# A nanobody against a DUF3846 protein

The target is a DUF3846 domain-containing protein from Eubacteriales, possibly a single domain of it. The site runs along a strand and spreads into neighbouring helices and loops, several of which carry acidic residues.

Target sequence: MLVLMIEPGKAPRRLELSHSLEEMQKAVGGFIQILYPFGEPVALVCNEEGKLLGLPANRALRDESGAVYDIVCGTFFLCGAPPDSDTLGSLTEEQVSRYEQRFARPELFLNLGGHIICLADQ

Starting nanobody: QVQLQESGGGLVQAGGSLRLSCAASGTTYRIDSMGWYRQAPGKEREFVATIDLSSMKQYADSVKGRFTISRDNAKNTVYLQMNSLKPEDTAVYYCAVLLRGGRGKKYWGQGTQVTVSS

Predicted complex (target, then binder):
Amino acid sequence: MLVLMIEPGKAPRRLELSHSLEEMQKAVGGFIQILYPFGEPVALVCNEEGKLLGLPANRALRDESGAVYDIVCGTFFLCGAPPDSDTLGSLTEEQVSRYEQRFARPELFLNLGGHIICLADQ
Amino acid sequence: QVQLQESGGGLVQAGGSLRLSCAASGTTYRIDSMGWYRQAPGKEREFVATIDLSSMKQYADSVKGRFTISRDNAKNTVYLQMNSLKPEDTAVYYCAVLLRGGRGKKYWGQGTQVTVSS
Repeated sequence: MLVLMIEPGKAPRRLELSHSLEEMQKAVGGFIQILYPFGEPVALVCNEEGKLLGLPANRALRDESGAVYDIVCGTFFLCGAPPDSDTLGSLTEEQVSRYEQRFARPELFLNLGGHIICLADQ
Repeated sequence: QVQLQESGGGLVQAGGSLRLSCAASGTTYRIDSMGWYRQAPGKEREFVATIDLSSMKQYADSVKGRFTISRDNAKNTVYLQMNSLKPEDTAVYYCAVLLRGGRGKKYWGQGTQVTVSS
């Protein structure tokens, strides 16, 4: 399946990834967690234990107003989540283009007294 | 608000079996991922097992081959069959769910105690 791989401090890159659990686990470096943060049929696959393992902060999740409501830690990838299927699939080329732009710039994170704050990046 | 009702914990001798259940209610979103986590006294909470809508299952290495996760989508219920229990399995076991459309917020149960005596 066609995915966007997003590593801490790096721009997104296109990748063909097998549907297999093993390959998804290798991609995120551990057990997987599947999130649906975008209001469209795109899944975010990240490390299940990313915050507990102290993996580096990667990207913020934002609501429609642009306010941060969560931070994804470690490498993650985006893939398709067709609403008529229980399985993950490829991103469309339109989705790839949009999410490449949305996540193009790595974000900066600051730990203030145990609170992590996302700073806008260049 | 999602409500999680856990059951099936208790005291059991080493080598014994328990079955945990967790029923989810109070949401109109599909429940995508259901799972179990545990926390022993003085330790960090650790991942035990998850199952998603496609029946894709993950197990921590310490429980693989002994524990089996399953789900009943009609009842929004997840199960953990725990066989060959060891004293090191003693912990509070927490149910957790993720919703398809809930912005990735994980919802937690209150926990059920599992105690394995030697």

All structures and binding changes here come from a model's predictions, not from observation. Residues are numbered sequentially along each chain, without an antibody scheme. Each variant is compared with its parent, the best design so far.

## Contacts of CDR1 and CDR2

The binder's D32, in CDR1, hydrogen-bonds to and rests against the target's Y36. Is D32N good or bad for binding? Good, by prediction, and it becomes the parent. Asparagine keeps those contacts, while the binder's R100 loses a backbone bond to target S85. The contacts don't explain the gain, though shedding negative charge may suit this acidic target.

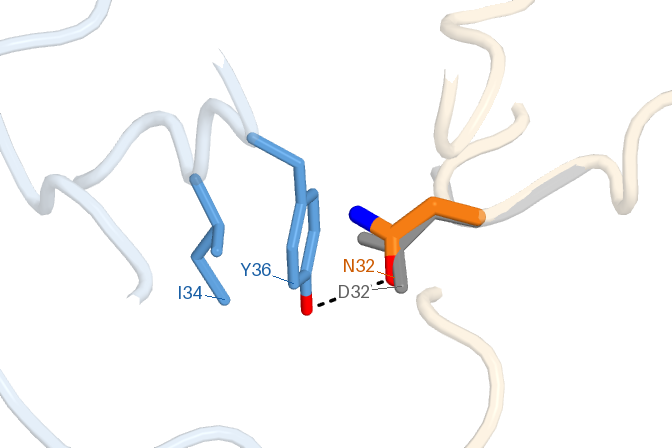
D32N beside target I34 and Y36, with the old side chain gray, the new one orange and target residues blue. These views use one predicted model apiece and draw its polar contacts as dashes; only those that persist from model to model count as bonds in the text.

In CDR2, K57 only grazes target L21. Would K57S make a stronger or weaker binder? Weaker, the model says. Serine also just grazes L21, the binder's M56 leaves target I32, and its R100 gains bonds to the target's P82 and S85 backbone. These mixed changes settle little, but the lost positive charge may matter.

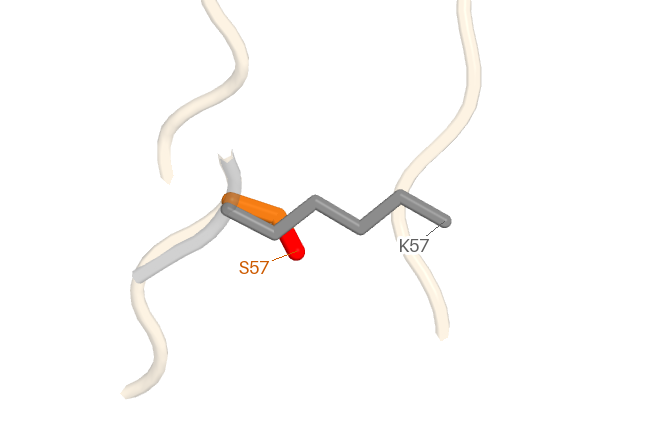
K57S, with no target residue near enough to draw.

## CDR3 and the target's strand

R103, in CDR3, lies against target D63 and Y69 and forms a salt bridge with E64. Would you expect R103K to destabilise the complex? No, stability likely stays the same, and the parent stands. Lysine keeps only the Y69 contact, so the salt bridge seems dispensable.

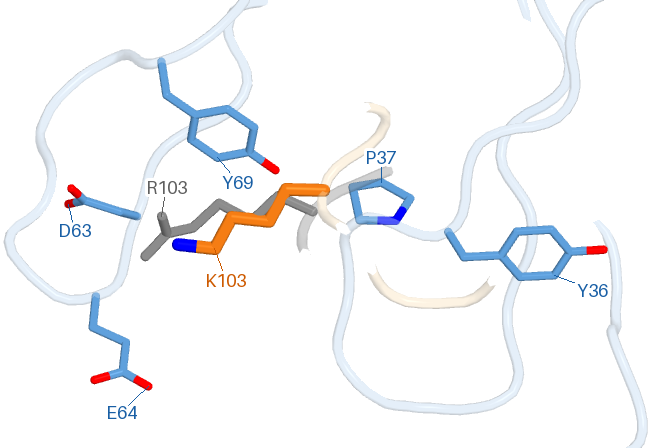
R103K with target D63, E64 and Y69.

The binder's R100, also in CDR3, leans on target Y36 and hydrogen-bonds to the A81 backbone. Is R100S good or bad? Bad for predicted binding. Serine makes no lasting contact, and other links go too: binder R30 to target D86, binder N32's bond to target Y36, and binder E44 to target L52. Arginine's reach probably steadies the wider interface.

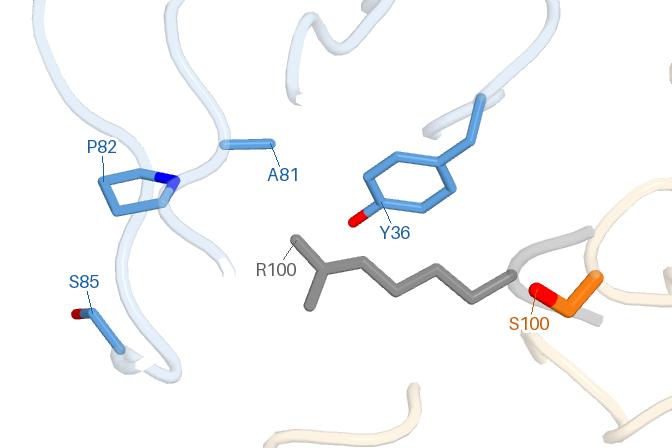
R100S with target Y36, A81, P82 and S85.

CDR1's S33 has no regular target partner. Does S33Q strengthen or weaken binding? It is predicted to strengthen it, and joins D32N in the parent. Glutamine hydrogen-bonds to the backbone of target I32 and I34 and nestles against target Q33 and I34. The binder's R100 gains bonds to the target's P82 and S85 backbone, though its M56 leaves target I32. The longer amide apparently spans a gap that serine cannot.

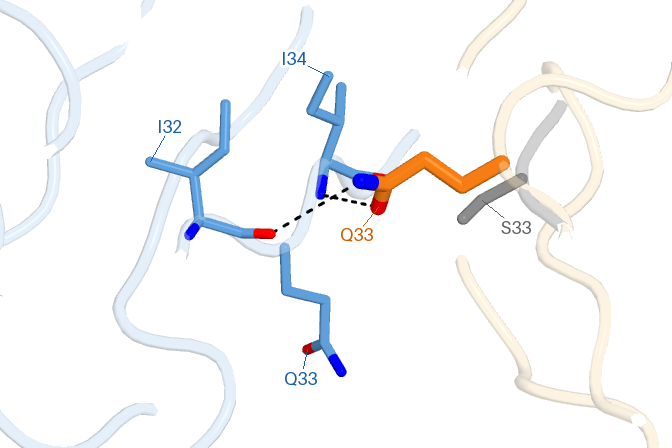
S33Q with target I32, Q33 and I34.

Back to the binder's R103, on target D63, E64 and Y69: would R103L destabilise the complex? No, computed stability is comparable, so arginine stays. Leucine gives up the salt bridge, still covers D63 and Y69, and bonds to Y69 through its backbone. Charge again looks optional here.

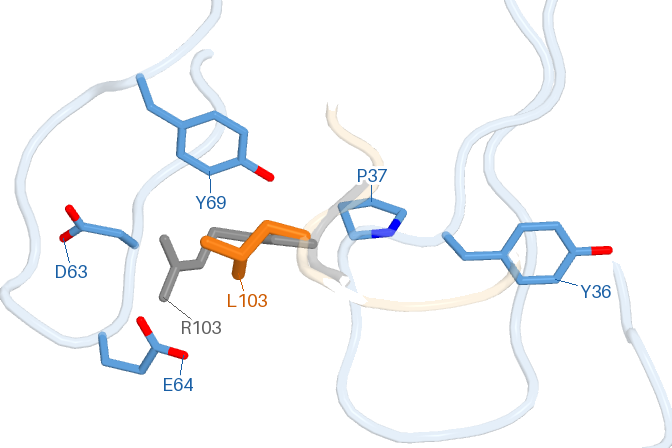
R103L with target D63, E64 and Y69.

CDR3's L98 sits against target Q33 and L35. Is L98E good or bad for binding? Very bad, in the model. Glutamate hydrogen-bonds to target Q33 but loses L35 and lies close to the target's negative E48. The binder's Q33 loses much of its hold on the strand, although its M56 regains target I32. Repulsion and lost hydrophobic contact are the likely costs.

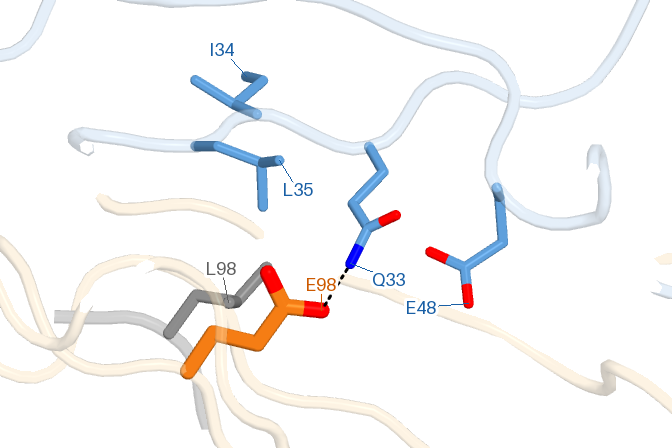
L98E with target Q33, L35 and E48.

## From the target's helix to its loops

CDR2's Q58 contacts target L21, F31 and I32, and hydrogen-bonds to Q25 and the I32 backbone. Would you call Q58L stronger or weaker? Much weaker, by prediction. The model cannot place this variant reliably, so there are no new contacts to read. Leucine might suit the hydrophobic neighbours, but presumably cannot make up for the amide's hydrogen bonds.

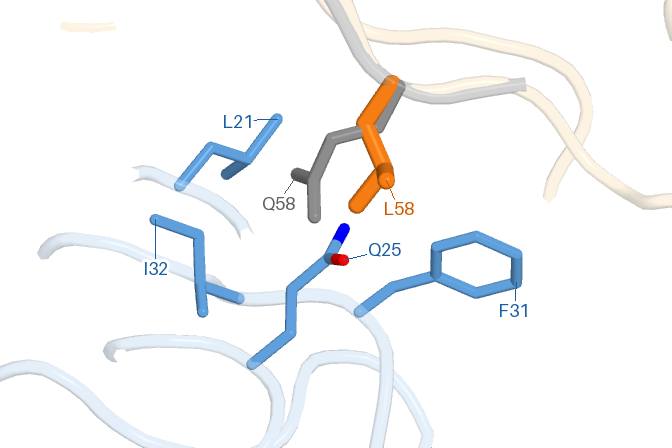
Q58L laid onto the parent's pose, with target L21, Q25, F31 and I32.

The binder's Q33 bonds to the backbone of target I32 and I34 and touches target Q33. Should Q33D destabilise the complex? Yes, it is likely destabilised severely. Aspartate merely brushes target I34. It is shorter, negative and unable to donate hydrogen bonds, probably a poor match for this strand.

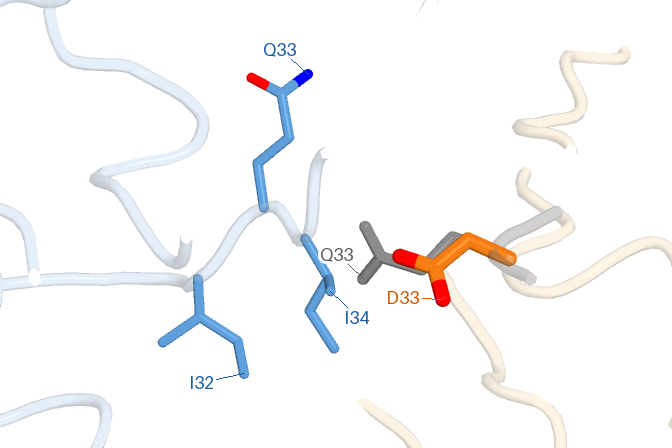
Q33D with target I32, Q33 and I34.

The binder's R100 now rests on target Y36 and A81 and bonds to the backbone of A81, P82 and S85. Is R100D good or bad? Very bad for modelled binding. Aspartate scarcely reaches Y36, the binder's R30 loses its salt bridge to target D86, and the binder's Q33 loosens from the strand. A loop offering backbone carbonyls probably wants a donor rather than an acid.

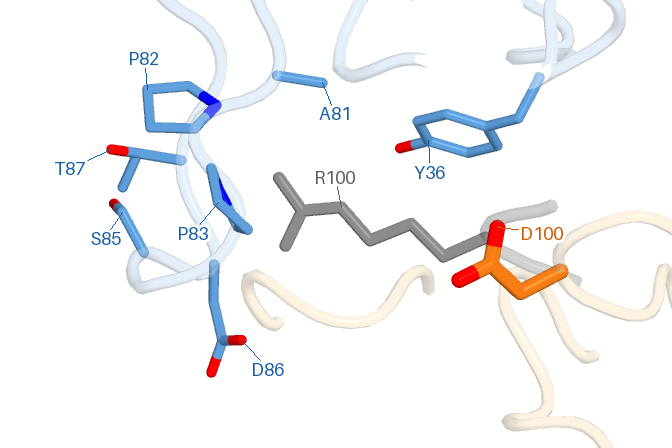
R100D with target Y36, A81, P82, S85 and D86.

In CDR3, R103 pairs with target E64 and K106 with target E48, both through salt bridges. Is R103Y/K106S stronger or weaker? Far weaker, the prediction says. Tyrosine lies against target P37, E64 and Y69, with hydrogen bonds to the latter two. Serine holds nothing, and the binder's Q33 loses packing on the strand. Since position 103 tolerates other changes, suspicion falls on K106S, but neither mutation is tested alone.

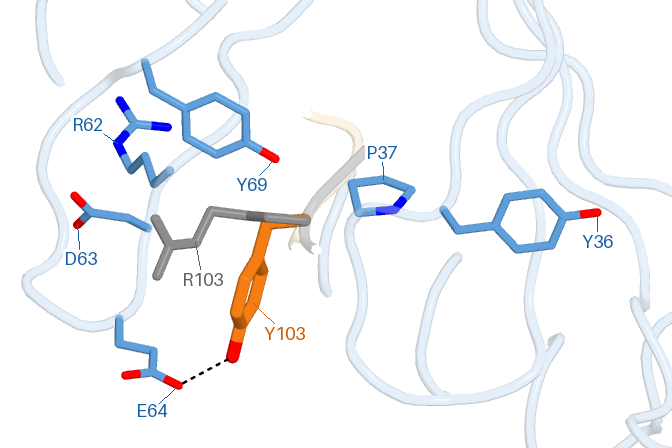
R103Y, from R103Y/K106S, with target P37, D63, E64 and Y69.

Consider again the binder's L98, against target Q33 and L35. Would L98Y destabilise the complex? Yes, it likely does. Tyrosine keeps both contacts and adds a hydrogen bond to target Q33, while the binder's Q33 slips off that same residue. The ring may crowd its neighbour, so an extra bond need not be a gain.

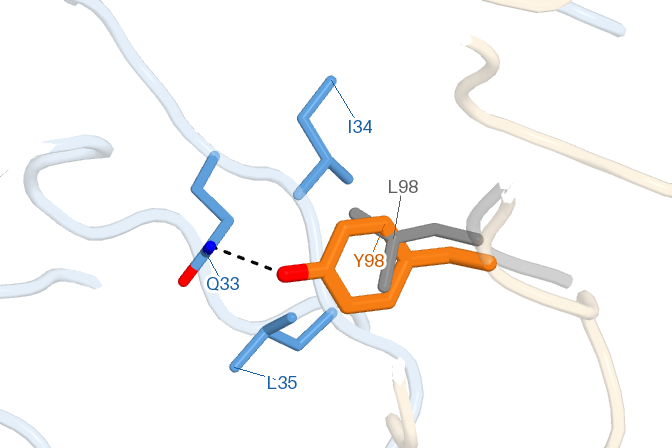
L98Y with target Q33, I34 and L35.

CDR2's S54 touches target T87, while the binder's R103 meets target D63, E64 and Y69. Is S54H/R103I good or bad? Very bad, as computed. No dependable binding arrangement emerges, so contacts offer no explanation, and the blame cannot be divided between the mutations.

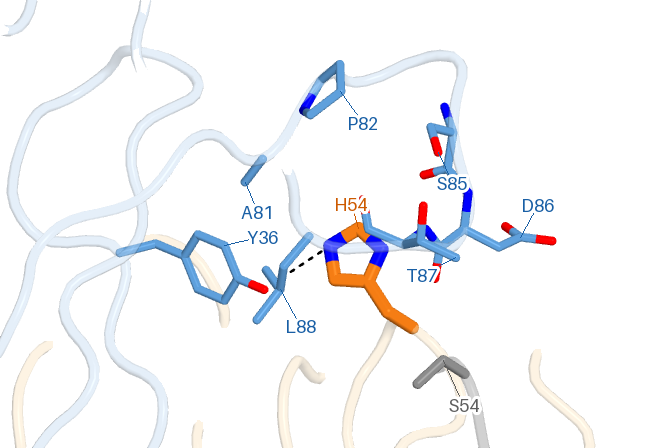
S54H, from S54H/R103I, with target S85, D86, T87 and L88.

The binder's Q58 bonds to target Q25 and the I32 backbone, beside L21 and F31. Would Q58I be stronger or weaker? Much weaker in the model, which again cannot settle on a placement. With both hydrophobic replacements faring alike, the amide's bonds look central.

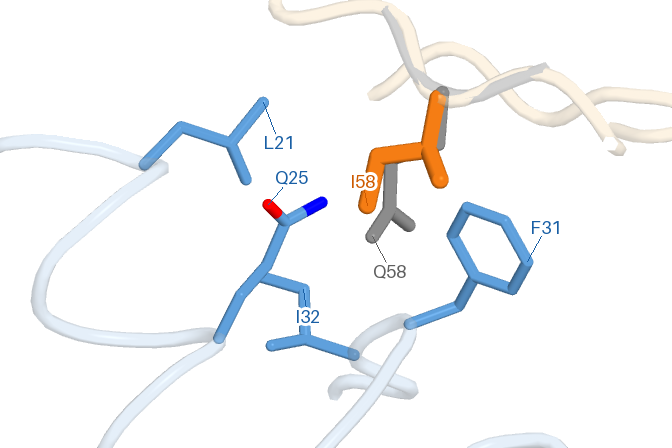
Q58I laid onto the parent's pose, with target L21, Q25, F31 and I32.

The binder's R100 spans target Y36 and the backbone of A81, P82 and S85. Would you expect R100M to destabilise the complex? Yes, that is the prediction. Methionine keeps Y36 but none of the backbone bonds, and the binder's Q33 loses contacts with target Q33 and I34. Length alone seems insufficient without arginine's charged, hydrogen-donating tip.

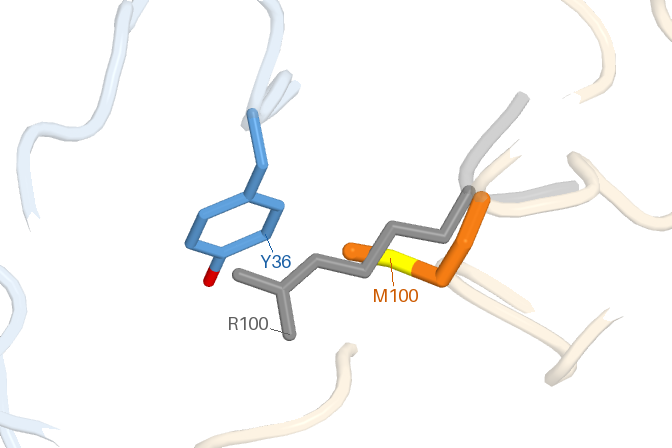
R100M with target Y36, the old binder laid onto the new pose.

## CDR2 and CDR3 along the strand and acidic loops

CDR2's D52 hardly touches target I34, and CDR3's G102 has no steady partner. Is D52I/G102S good or bad for binding? Good, by prediction, and both mutations enter the parent. Isoleucine settles against target I32 and I34, while S102 makes no lasting contact. The binder's Q33 trades its strand backbone bonds for a bond to target E48, and the binder's S54 gains one to target D86. Replacing an acid with a hydrophobic group beside two isoleucines is a plausible cause, though neither mutation is isolated.

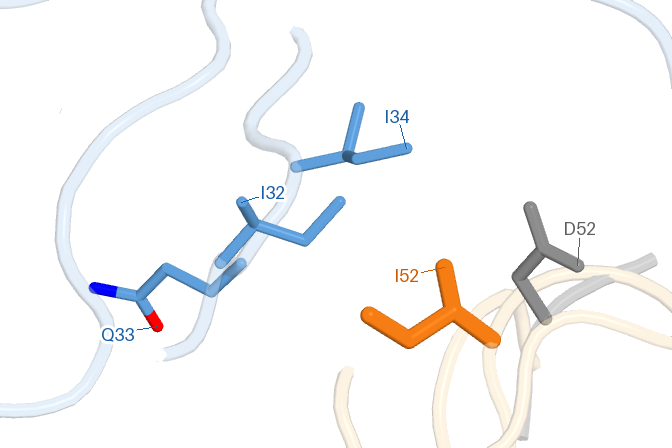
D52I, from D52I/G102S, with target I32, Q33 and I34.

The binder's S54 now hydrogen-bonds to target D86 through both side chain and backbone. Is S54Y stronger or weaker? Neither: predicted binding is comparable, and serine stays. Tyrosine rests against D86 without those bonds, and the binder's L53 picks up target I34. New packing may offset the lost bonds.

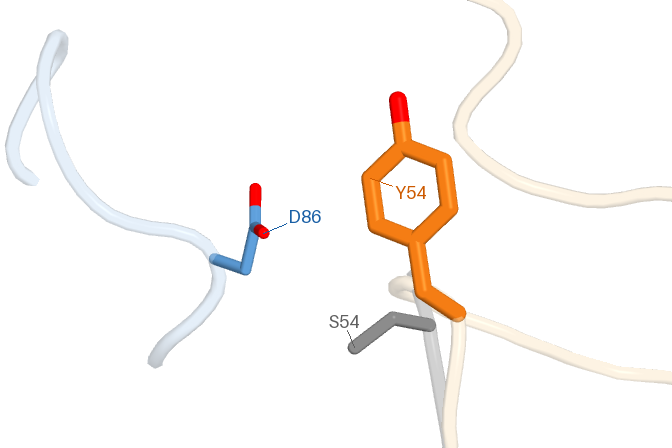
S54Y with target D86.

The binder's R100 contacts target Y36 and the A81 backbone, and its K106 pairs with target E48. Would R100K/K106P destabilise the complex? Yes, it likely would. Lysine keeps Y36 but loses the backbone bond, and proline loses the salt bridge. Either loss could be responsible, as could proline's constraint on the loop.

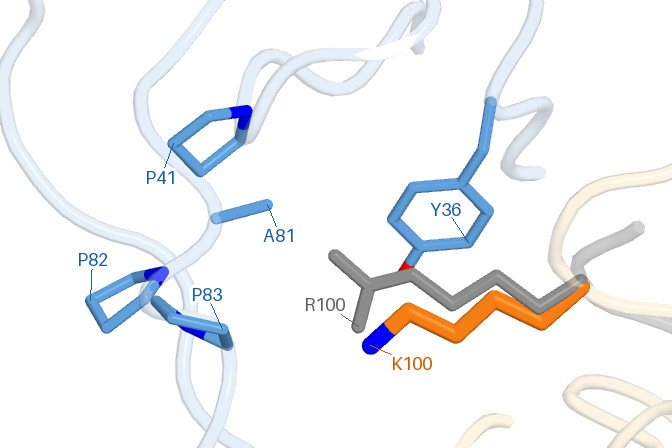
R100K, from R100K/K106P, with target Y36, A81 and P82.

## The whole interface

The best design carries D32N/S33Q/D52I/G102S. It is predicted to bind far better than the start, with a confidently modelled interface.

Its sequence: QVQLQESGGGLVQAGGSLRLSCAASGTTYRINQMGWYRQAPGKEREFVATIILSSMKQYADSVKGRFTISRDNAKNTVYLQMNSLKPEDTAVYYCAVLLRGSRGKKYWGQGTQVTVSS

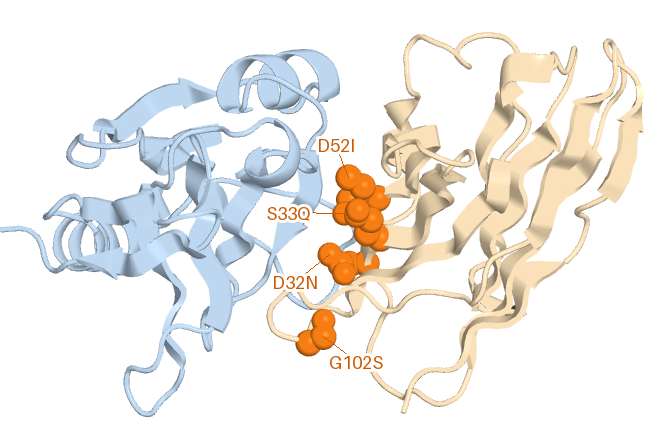
The final complex, with the target pale blue, the binder pale orange and the changed side chains as orange spheres.

So what does this target want? Along its strand, the predictions favor neutral amides at binder positions 32 and 33, and compact hydrophobic residues at 52 and 98. The evidence for 52 comes from a paired change, and L98 is no longer among the steady contacts in the final model. They strongly favor glutamine at binder position 58, bonding to target Q25 and the I32 backbone, and prefer arginine at 100, between target Y36 and the A81 loop.

The target's acids keep their partners: D86 has the binder's R30, and E48 has the binder's Y37 and K106. Both variants that replace K106 fare worse, though each carries another mutation. The binder's K57 is also worth keeping, despite its slight contact. Binder positions 54 and 103 accept some single changes without predicted gain.

Above all, the predictions argue against acids at binder positions 33, 98 and 100, and against hydrophobic replacements for the binder's Q58.